Stepwise replacements in a minibinder against DinB

The target is the damage-inducible protein DinB.

Target sequence: MSDPTLLFEAFHRNARVNAFLLDELTDADLARSDGQGGMTVAQLLSHMGASRGGWLQEMSPAFAASALALTGGESIWGWHTADRATLGAMLSAGDEAALQAVQAHLDSGEPFADPRGVDTFASHPAHFLLYMIVHDANHRGQIVALLRQSGASPERLDRLEQQWDLWRK

Starting minibinder sequence: MNVEVMIKMLKKDFKKNEEQKKAAAIAAKELKKLDEKGELKGKSNDQIFRIMKPRVEKALKEAGIDDRLIESIIRLIYFFLN

Predicted structure:
Amino acid sequence: MSDPTLLFEAFHRNARVNAFLLDELTDADLARSDGQGGMTVAQLLSHMGASRGGWLQEMSPAFAASALALTGGESIWGWHTADRATLGAMLSAGDEAALQAVQAHLDSGEPFADPRGVDTFASHPAHFLLYMIVHDANHRGQIVALLRQSGASPERLDRLEQQWDLWRK
Amino acid sequence: MNVEVMIKMLKKDFKKNEEQKKAAAIAAKELKKLDEKGELKGKSNDQIFRIMKPRVEKALKEAGIDDRLIESIIRLIYFFLN
């Protein structure tokens, strides 16, 4: 990939899909789980939102500061909330941090730090954005499955399918 | 799945005070037991989480660890599996 512009645009579309999904969820939905020890919808969203700052605190710590501040001093890997506004804030702060960090490292040519030995992100900082997109998509699929298991109406599930227009248009 | 990396991150992230250090040590001990007994071998990440969560929760609860801290530890474990 010689031009990262399309990847950055895809990441912005991913953020709009997350915002759309959060907007469609009710407070009751946020508490739903499979009842067998799995994660709730709110816990999955917390996991998605915190993953940006969680990786960035290791790869490029200066860019993690805004996401870390939202944890109130708690571990970002352990961070969780059921509050809709707080979930949205972490997703947004994390997305902005990831975009800024990747842009800065592409501009400087400096690799991400790689304390875990992942290599791919250090060698290709822009790949981190793709990883976040794929990671989010996996968990969004889990969230929709939980809504279906909880009896979400066909009309509501059809509305959730509108997310594909956010990717295509 | 690398239990030793997970244990390292537990100890790194949960060291702010004595309760956190105690909780991380208890969680690490339970995770080592599961790994050494082969209970995680051949399982998907979802299956592993569903095995780890109740074992770690029980040990932490029996030790009187605060509920929010217990949940934070479980969320970190989930991160390493997802």

All structures and outcomes here are computed predictions, with no experimental check.

The starting design is the first reference. The first step changes the binder's K to Y at position 16, E to Q at 71 and N to M at 82. K16 grazes target G73, E71 hydrogen-bonds to target Q43, and the terminal N82 contacts target H135 and H139. The variant ranks far lower. Y16 and Q71 find no lasting partner and M82 only brushes the target, so lost hydrogen bonds may contribute.

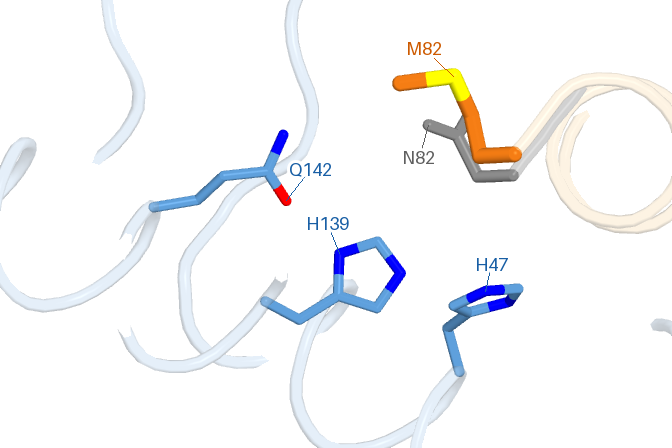
N to M at binder position 82 near target H47, H139 and Q142, with the old side chain gray, the new one orange and target residues blue. Each close-up shows one of several predicted models, with close polar atoms joined by dashes; the text follows the consensus of the predictions, so the two can differ.

Next come D to Q at position 13, K to L at 16 and F to K at 79. D13 in helix 1 hydrogen-bonds to target S75, K16 skims target G73, and F79 in helix 4 rests against target H47, A50, S51 and W77. This set is predicted to be very damaging. Q13 keeps its bond, while K79 lies against target H47, W55 and W77, probably a poor setting for a charged, flexible chain.

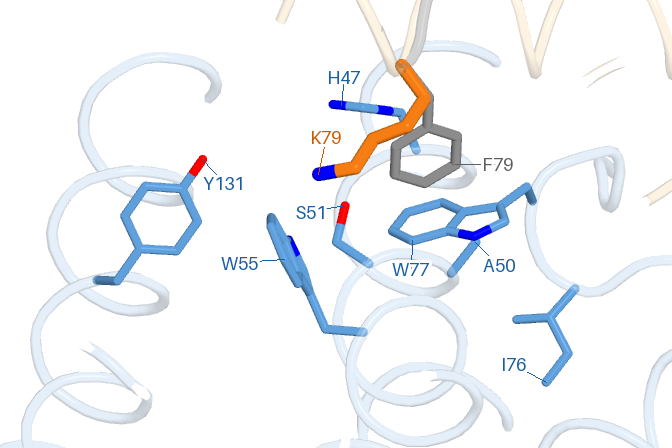
F to K at binder position 79, with target H47, W55 and W77.

The third step replaces M with R at position 9, K with T at 53 and N with Q at 82. The old residues touch target W77, the target G37 backbone, and target H135 and H139, respectively. A much weaker binder is expected. The variant cannot be placed reliably on the target, so contacts cannot explain why.

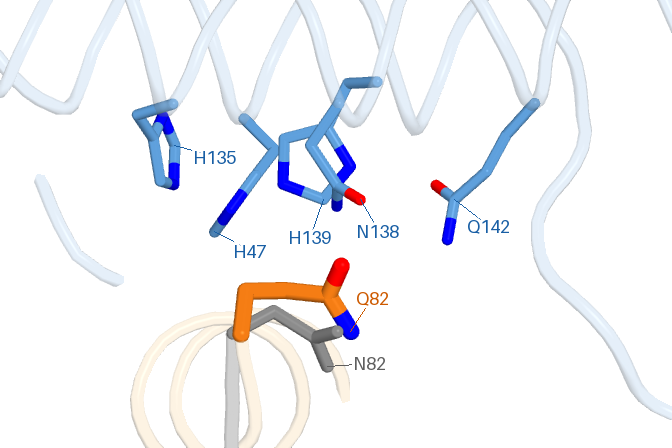
N to Q at binder position 82, overlaid on the reference pose beside target H135 and H139.

Another step combines F to W at position 49, R to F at 68 and S to N at 72. F49 in helix 3 leans on target M39. In helix 4, R68 forms a salt bridge with target E74 and bonds to target H80, while S72 bonds to the target G78 backbone. The result ranks far lower. Its placement is also uncertain, though a plausible cause is that phenylalanine cannot make arginine's polar contacts.

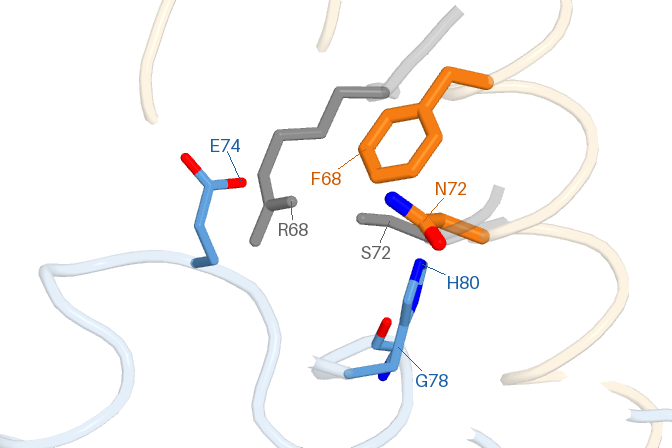
R to F at binder position 68 and S to N at 72, with target E74, G78 and H80.

Three phenylalanines change next: F to I at position 14, F to V at 79 and F to Y at 80. F14 touches target S75, F79 sits between target H47 and W77, and F80 just reaches target R116. Together the replacements are predicted to be highly damaging. V79 no longer reaches target A50 and S51, suggesting that valine underfills the site, and binder F49 and R75 lose contact with target M39.

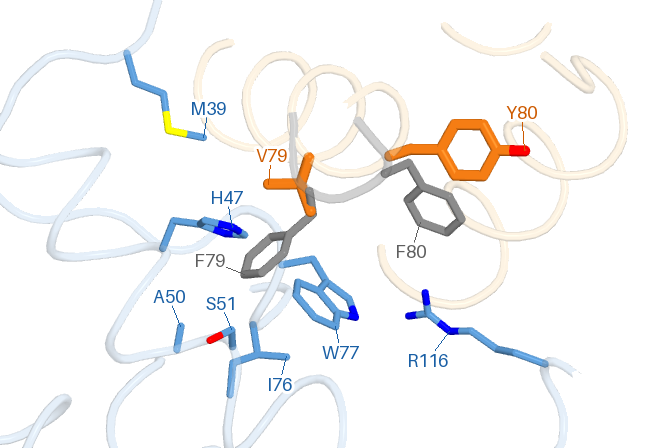
F to V at binder position 79 and F to Y at 80, with target H47, W77 and R116.

The sixth step makes D to Q at position 13, R to M at 75 and N to F at 82. D13 bonds to target S75, R75 in helix 4 lies across target M39, Q43, G78 and H80, and the N82 backbone bonds to target H135. This design ranks far higher and becomes the reference, carrying all three replacements forward. Q13 and F82 preserve those bonds, and M75 adds target S46 and H47 to arginine's contacts. Arginine had no salt bridge here, so an uncharged, flexible chain may fit better, although no replacement can be credited alone.

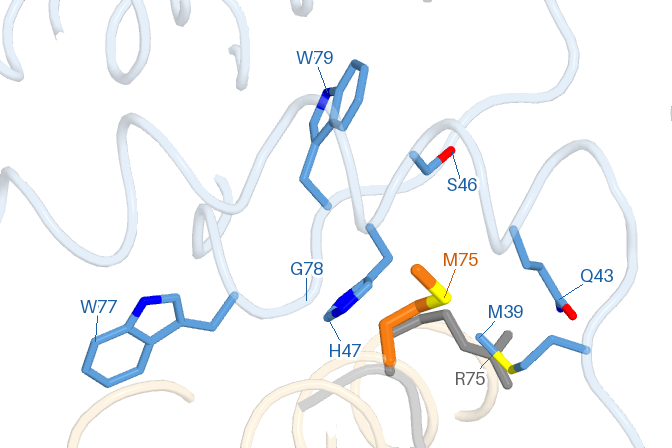
R to M at binder position 75, with target M39, Q43, S46 and H47.

This reference then receives F to I at position 14, R to A at 50 and E to L at 71. F14 now grazes target G78, R50 in helix 3 pairs with target D34 and the target Q36 backbone, and E71 bonds to target Q43 and H80. The set is predicted to be tolerated, ranking about the same, and is not kept. A50 loses its contacts, while L71 nestles against target Q43 and H80. Either the salt bridge is dispensable here or new contacts offset its loss.

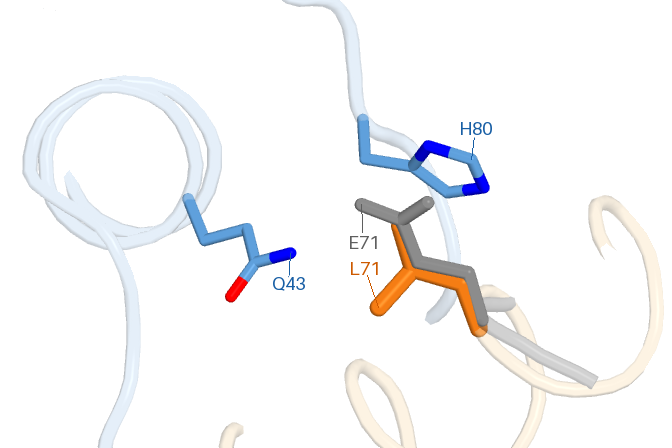
E to L at binder position 71, with target Q43 and H80.

The eighth step brings M to F at position 9, L to A at 76 and F to H at 79. All three old side chains touch target W77, and F79 also meets target H47, S51 and W55. The combination is predicted to be advantageous, and all three replacements enter the reference. F9 lies against target W77, A76 retains a backbone hydrogen bond to it, and H79 gains a hydrogen bond to target H47. Histidine may suit this partly polar site by offering a ring that can also bond, but its share is not isolated.

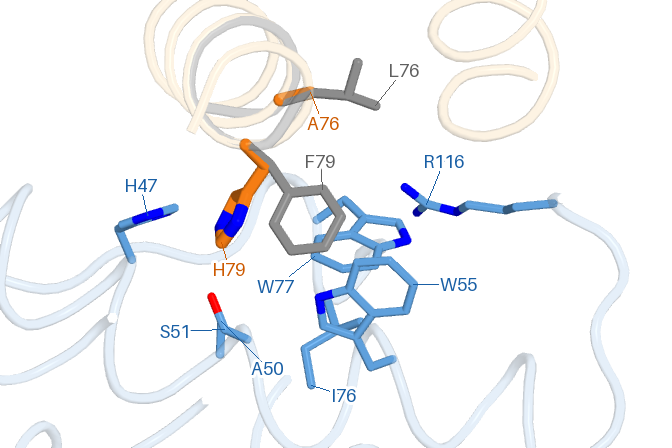
F to H at binder position 79 and L to A at 76, with target H47, A50 and W77.

The following step makes K to G at position 16, F to W at 49 and R to N at 50. In this reference, loop residue K16 bonds to the target G73 backbone, F49 touches target M39, and R50 pairs with target D34. Binding is expected to be much weaker. W49 still meets target M39, but G16 and N50 make no lasting contact, and binder E71 loses its bond to target Q43. These polar losses may add up.

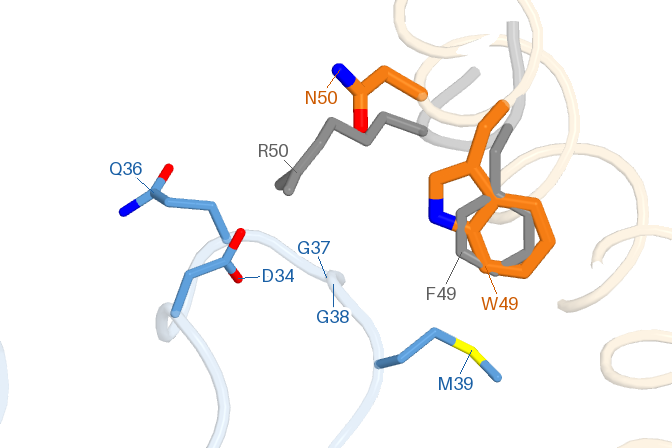
F to W at binder position 49 and R to N at 50, with target D34, Q36 and M39.

The tenth step joins R to T at position 50, R to Y at 68 and S to T at 72. The arginines pair with target D34 and E74, respectively, and S72 bonds to target G78 and H80. The variant ranks far below the reference. Both salt bridges vanish, Y68 merely rests on target H80, and T72 loses the bond to the target G78 backbone. A new salt bridge from binder K16 to target E74 apparently cannot compensate.

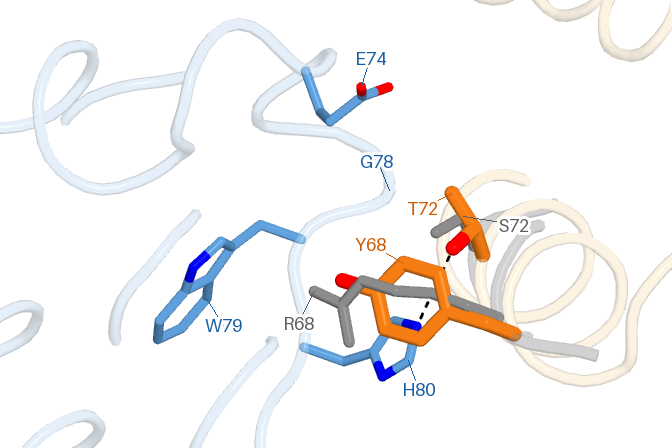
S to T at binder position 72 and R to Y at 68, with target E74, G78 and H80.

S to T at position 72 returns with F to T at 14 and R to Y at 50. S72 bonds to target G78 and H80, F14 brushes target G78, and R50 engages target D34 and Q36. The prediction is that this is very damaging. Y50 hydrogen-bonds to target D34, but T14 has no stable partner and T72 loses both of serine's bonds. Threonine's extra methyl may be awkward so close to the target backbone.

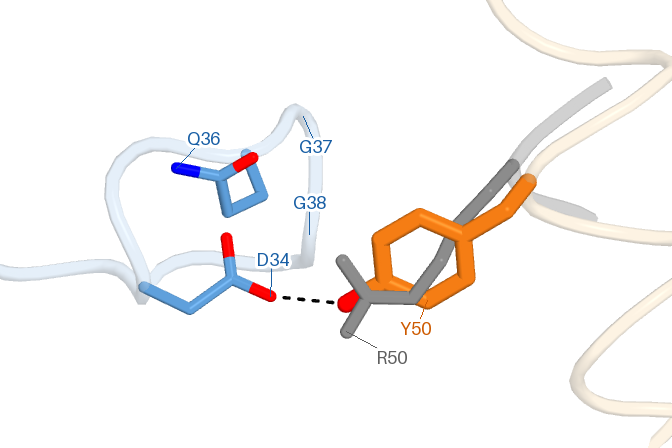
R to Y at binder position 50, with target D34, Q36 and G38.

Next are F to W at position 49, R to I at 50 and Y to F at 78. F49 touches target M39, R50 pairs with target D34, and Y78 in helix 4 spans target M39, L44, H47 and H139. This design ranks much lower. F78 keeps tyrosine's contacts and W49 adds a bond to the target G37 backbone, while I50 loses the salt bridge. Since alanine at 50 was tolerated earlier, the contacts give no clear explanation.

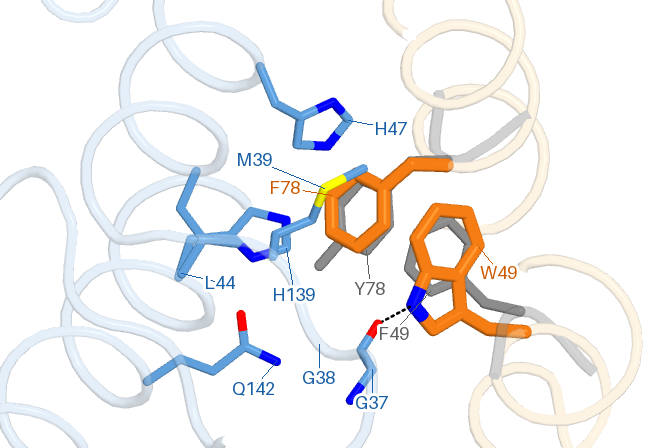
Y to F at binder position 78 and F to W at 49, with target M39, L44, H47 and H139.

The thirteenth step makes Q to L at position 13, R to Q at 68 and H to L at 79. The old side chains form polar contacts with target S75, E74 and H47, respectively. A far weaker binder is predicted. L13 and L79 both lie against target W77, but all three polar contacts disappear, suggesting that hydrophobic contact does not make up for them.

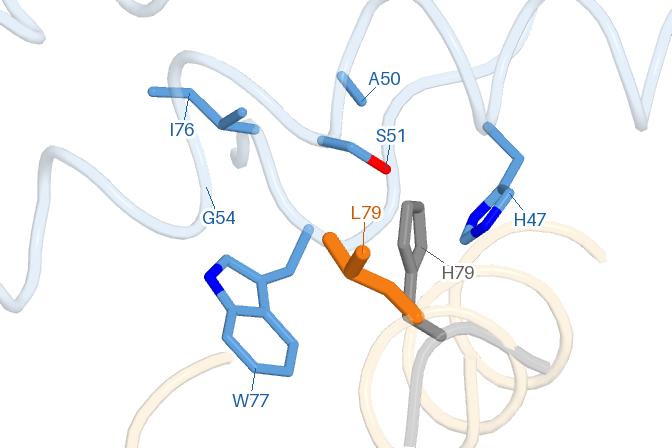
H to L at binder position 79, with target H47, S51 and W77.

Q to L at position 13 is then combined with E to H at 71 and Y to L at 78. Q13 bonds to target S75, E71 bonds to target Q43 and H80, and Y78 reaches target L44 and H139. The set ranks far lower. Those hydrogen bonds are lost, and L78 no longer touches target L44 or H139, perhaps because spanning this patch takes a larger side chain.

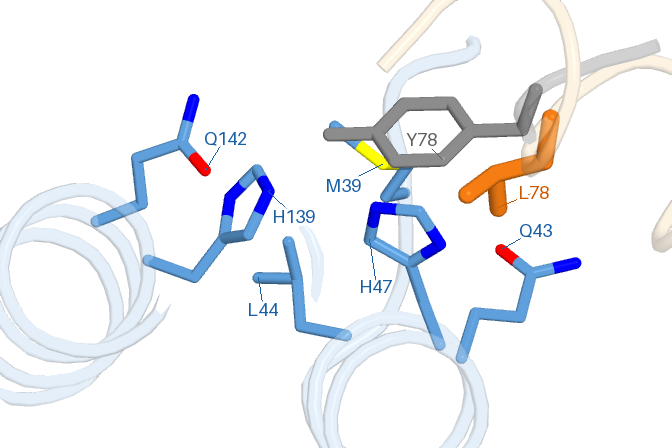
Y to L at binder position 78, with target M39, L44, H47 and H139.

Another step makes R to H at position 50, E to L at 71 and M to Q at 75. R50 pairs with target D34, E71 bonds to target Q43 and H80, and M75 covers a patch including target M39, S46 and H47. These replacements are predicted to be strongly damaging. H50 only skims the target, and Q75 bonds to the target Q43 backbone but leaves target M39, S46 and H47. Leucine at 71 and loss of R50 were tolerated together earlier, so the polar Q75 is the likeliest cause.

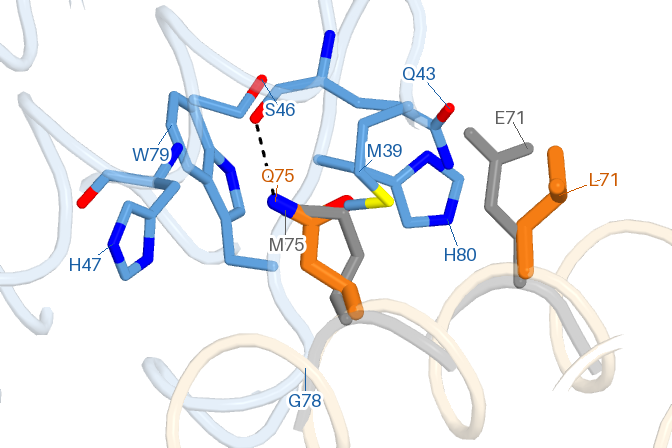
M to Q at binder position 75 and E to L at 71, with target M39, Q43, H47 and H80.

The sixteenth step alters helix 4 with E to S at position 71, S to T at 72 and Y to H at 78. E71 bonds to target Q43 and H80, S72 bonds to target G78 and H80, and Y78 extends to target L44 and H139. The variant is expected to bind much more weakly. S71 bonds only to target H80, T72 loses serine's bonds, and H78 touches just target M39 and H47. Shorter reach at 71 and 78 may compound the loss at 72.

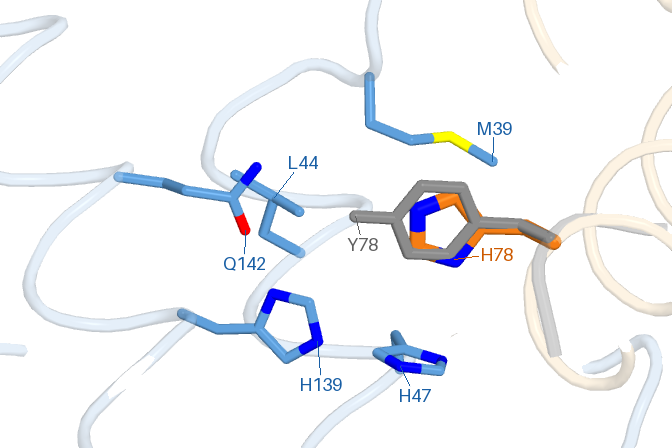
Y to H at binder position 78, with target M39, L44, H47 and H139.

The best design overall comes from the eighth step and ranks far higher than the start. It carries F9, Q13, M75, A76, H79 and F82, and its interface is predicted with confidence.

Final sequence: MNVEVMIKFLKKQFKKNEEQKKAAAIAAKELKKLDEKGELKGKSNDQIFRIMKPRVEKALKEAGIDDRLIESIIMAIYHFLF

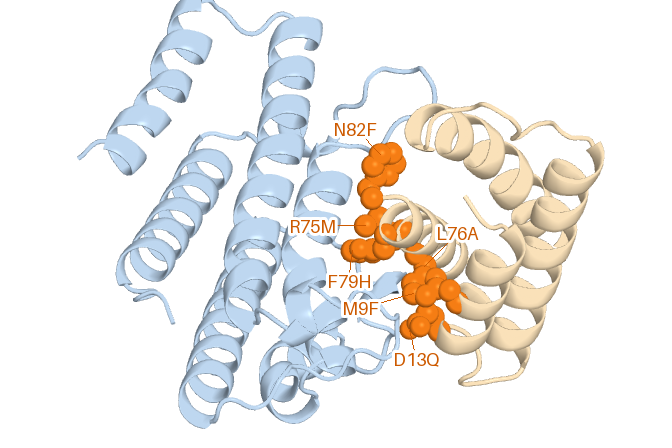
The whole final complex, with the target pale blue, the binder pale orange and side chains that differ from the start as orange spheres.

Against DinB, the predictions favor an interface carried by binder helix 4, although each preference is inferred from grouped replacements. They favor flexible, hydrophobic methionine at position 75, a large aromatic at 78 reaching target L44 and H139, and a ring at 79, where histidine can bond to target H47. Alanine suffices at 76 with binder F9 against target W77, and position 82 bonds through its backbone.

Around this core, the favored polar contacts are binder R68 with target E74 and H80, the small binder S72 with the target G78 backbone, and binder Q13 with target S75. Binder R50 and E71 add bonds but appear replaceable in at least one combination. The predictions argue against enlarging binder S72, removing R68, placing a polar or charged chain at 75, shrinking 78 to leucine or histidine, and putting lysine, valine or leucine at 79.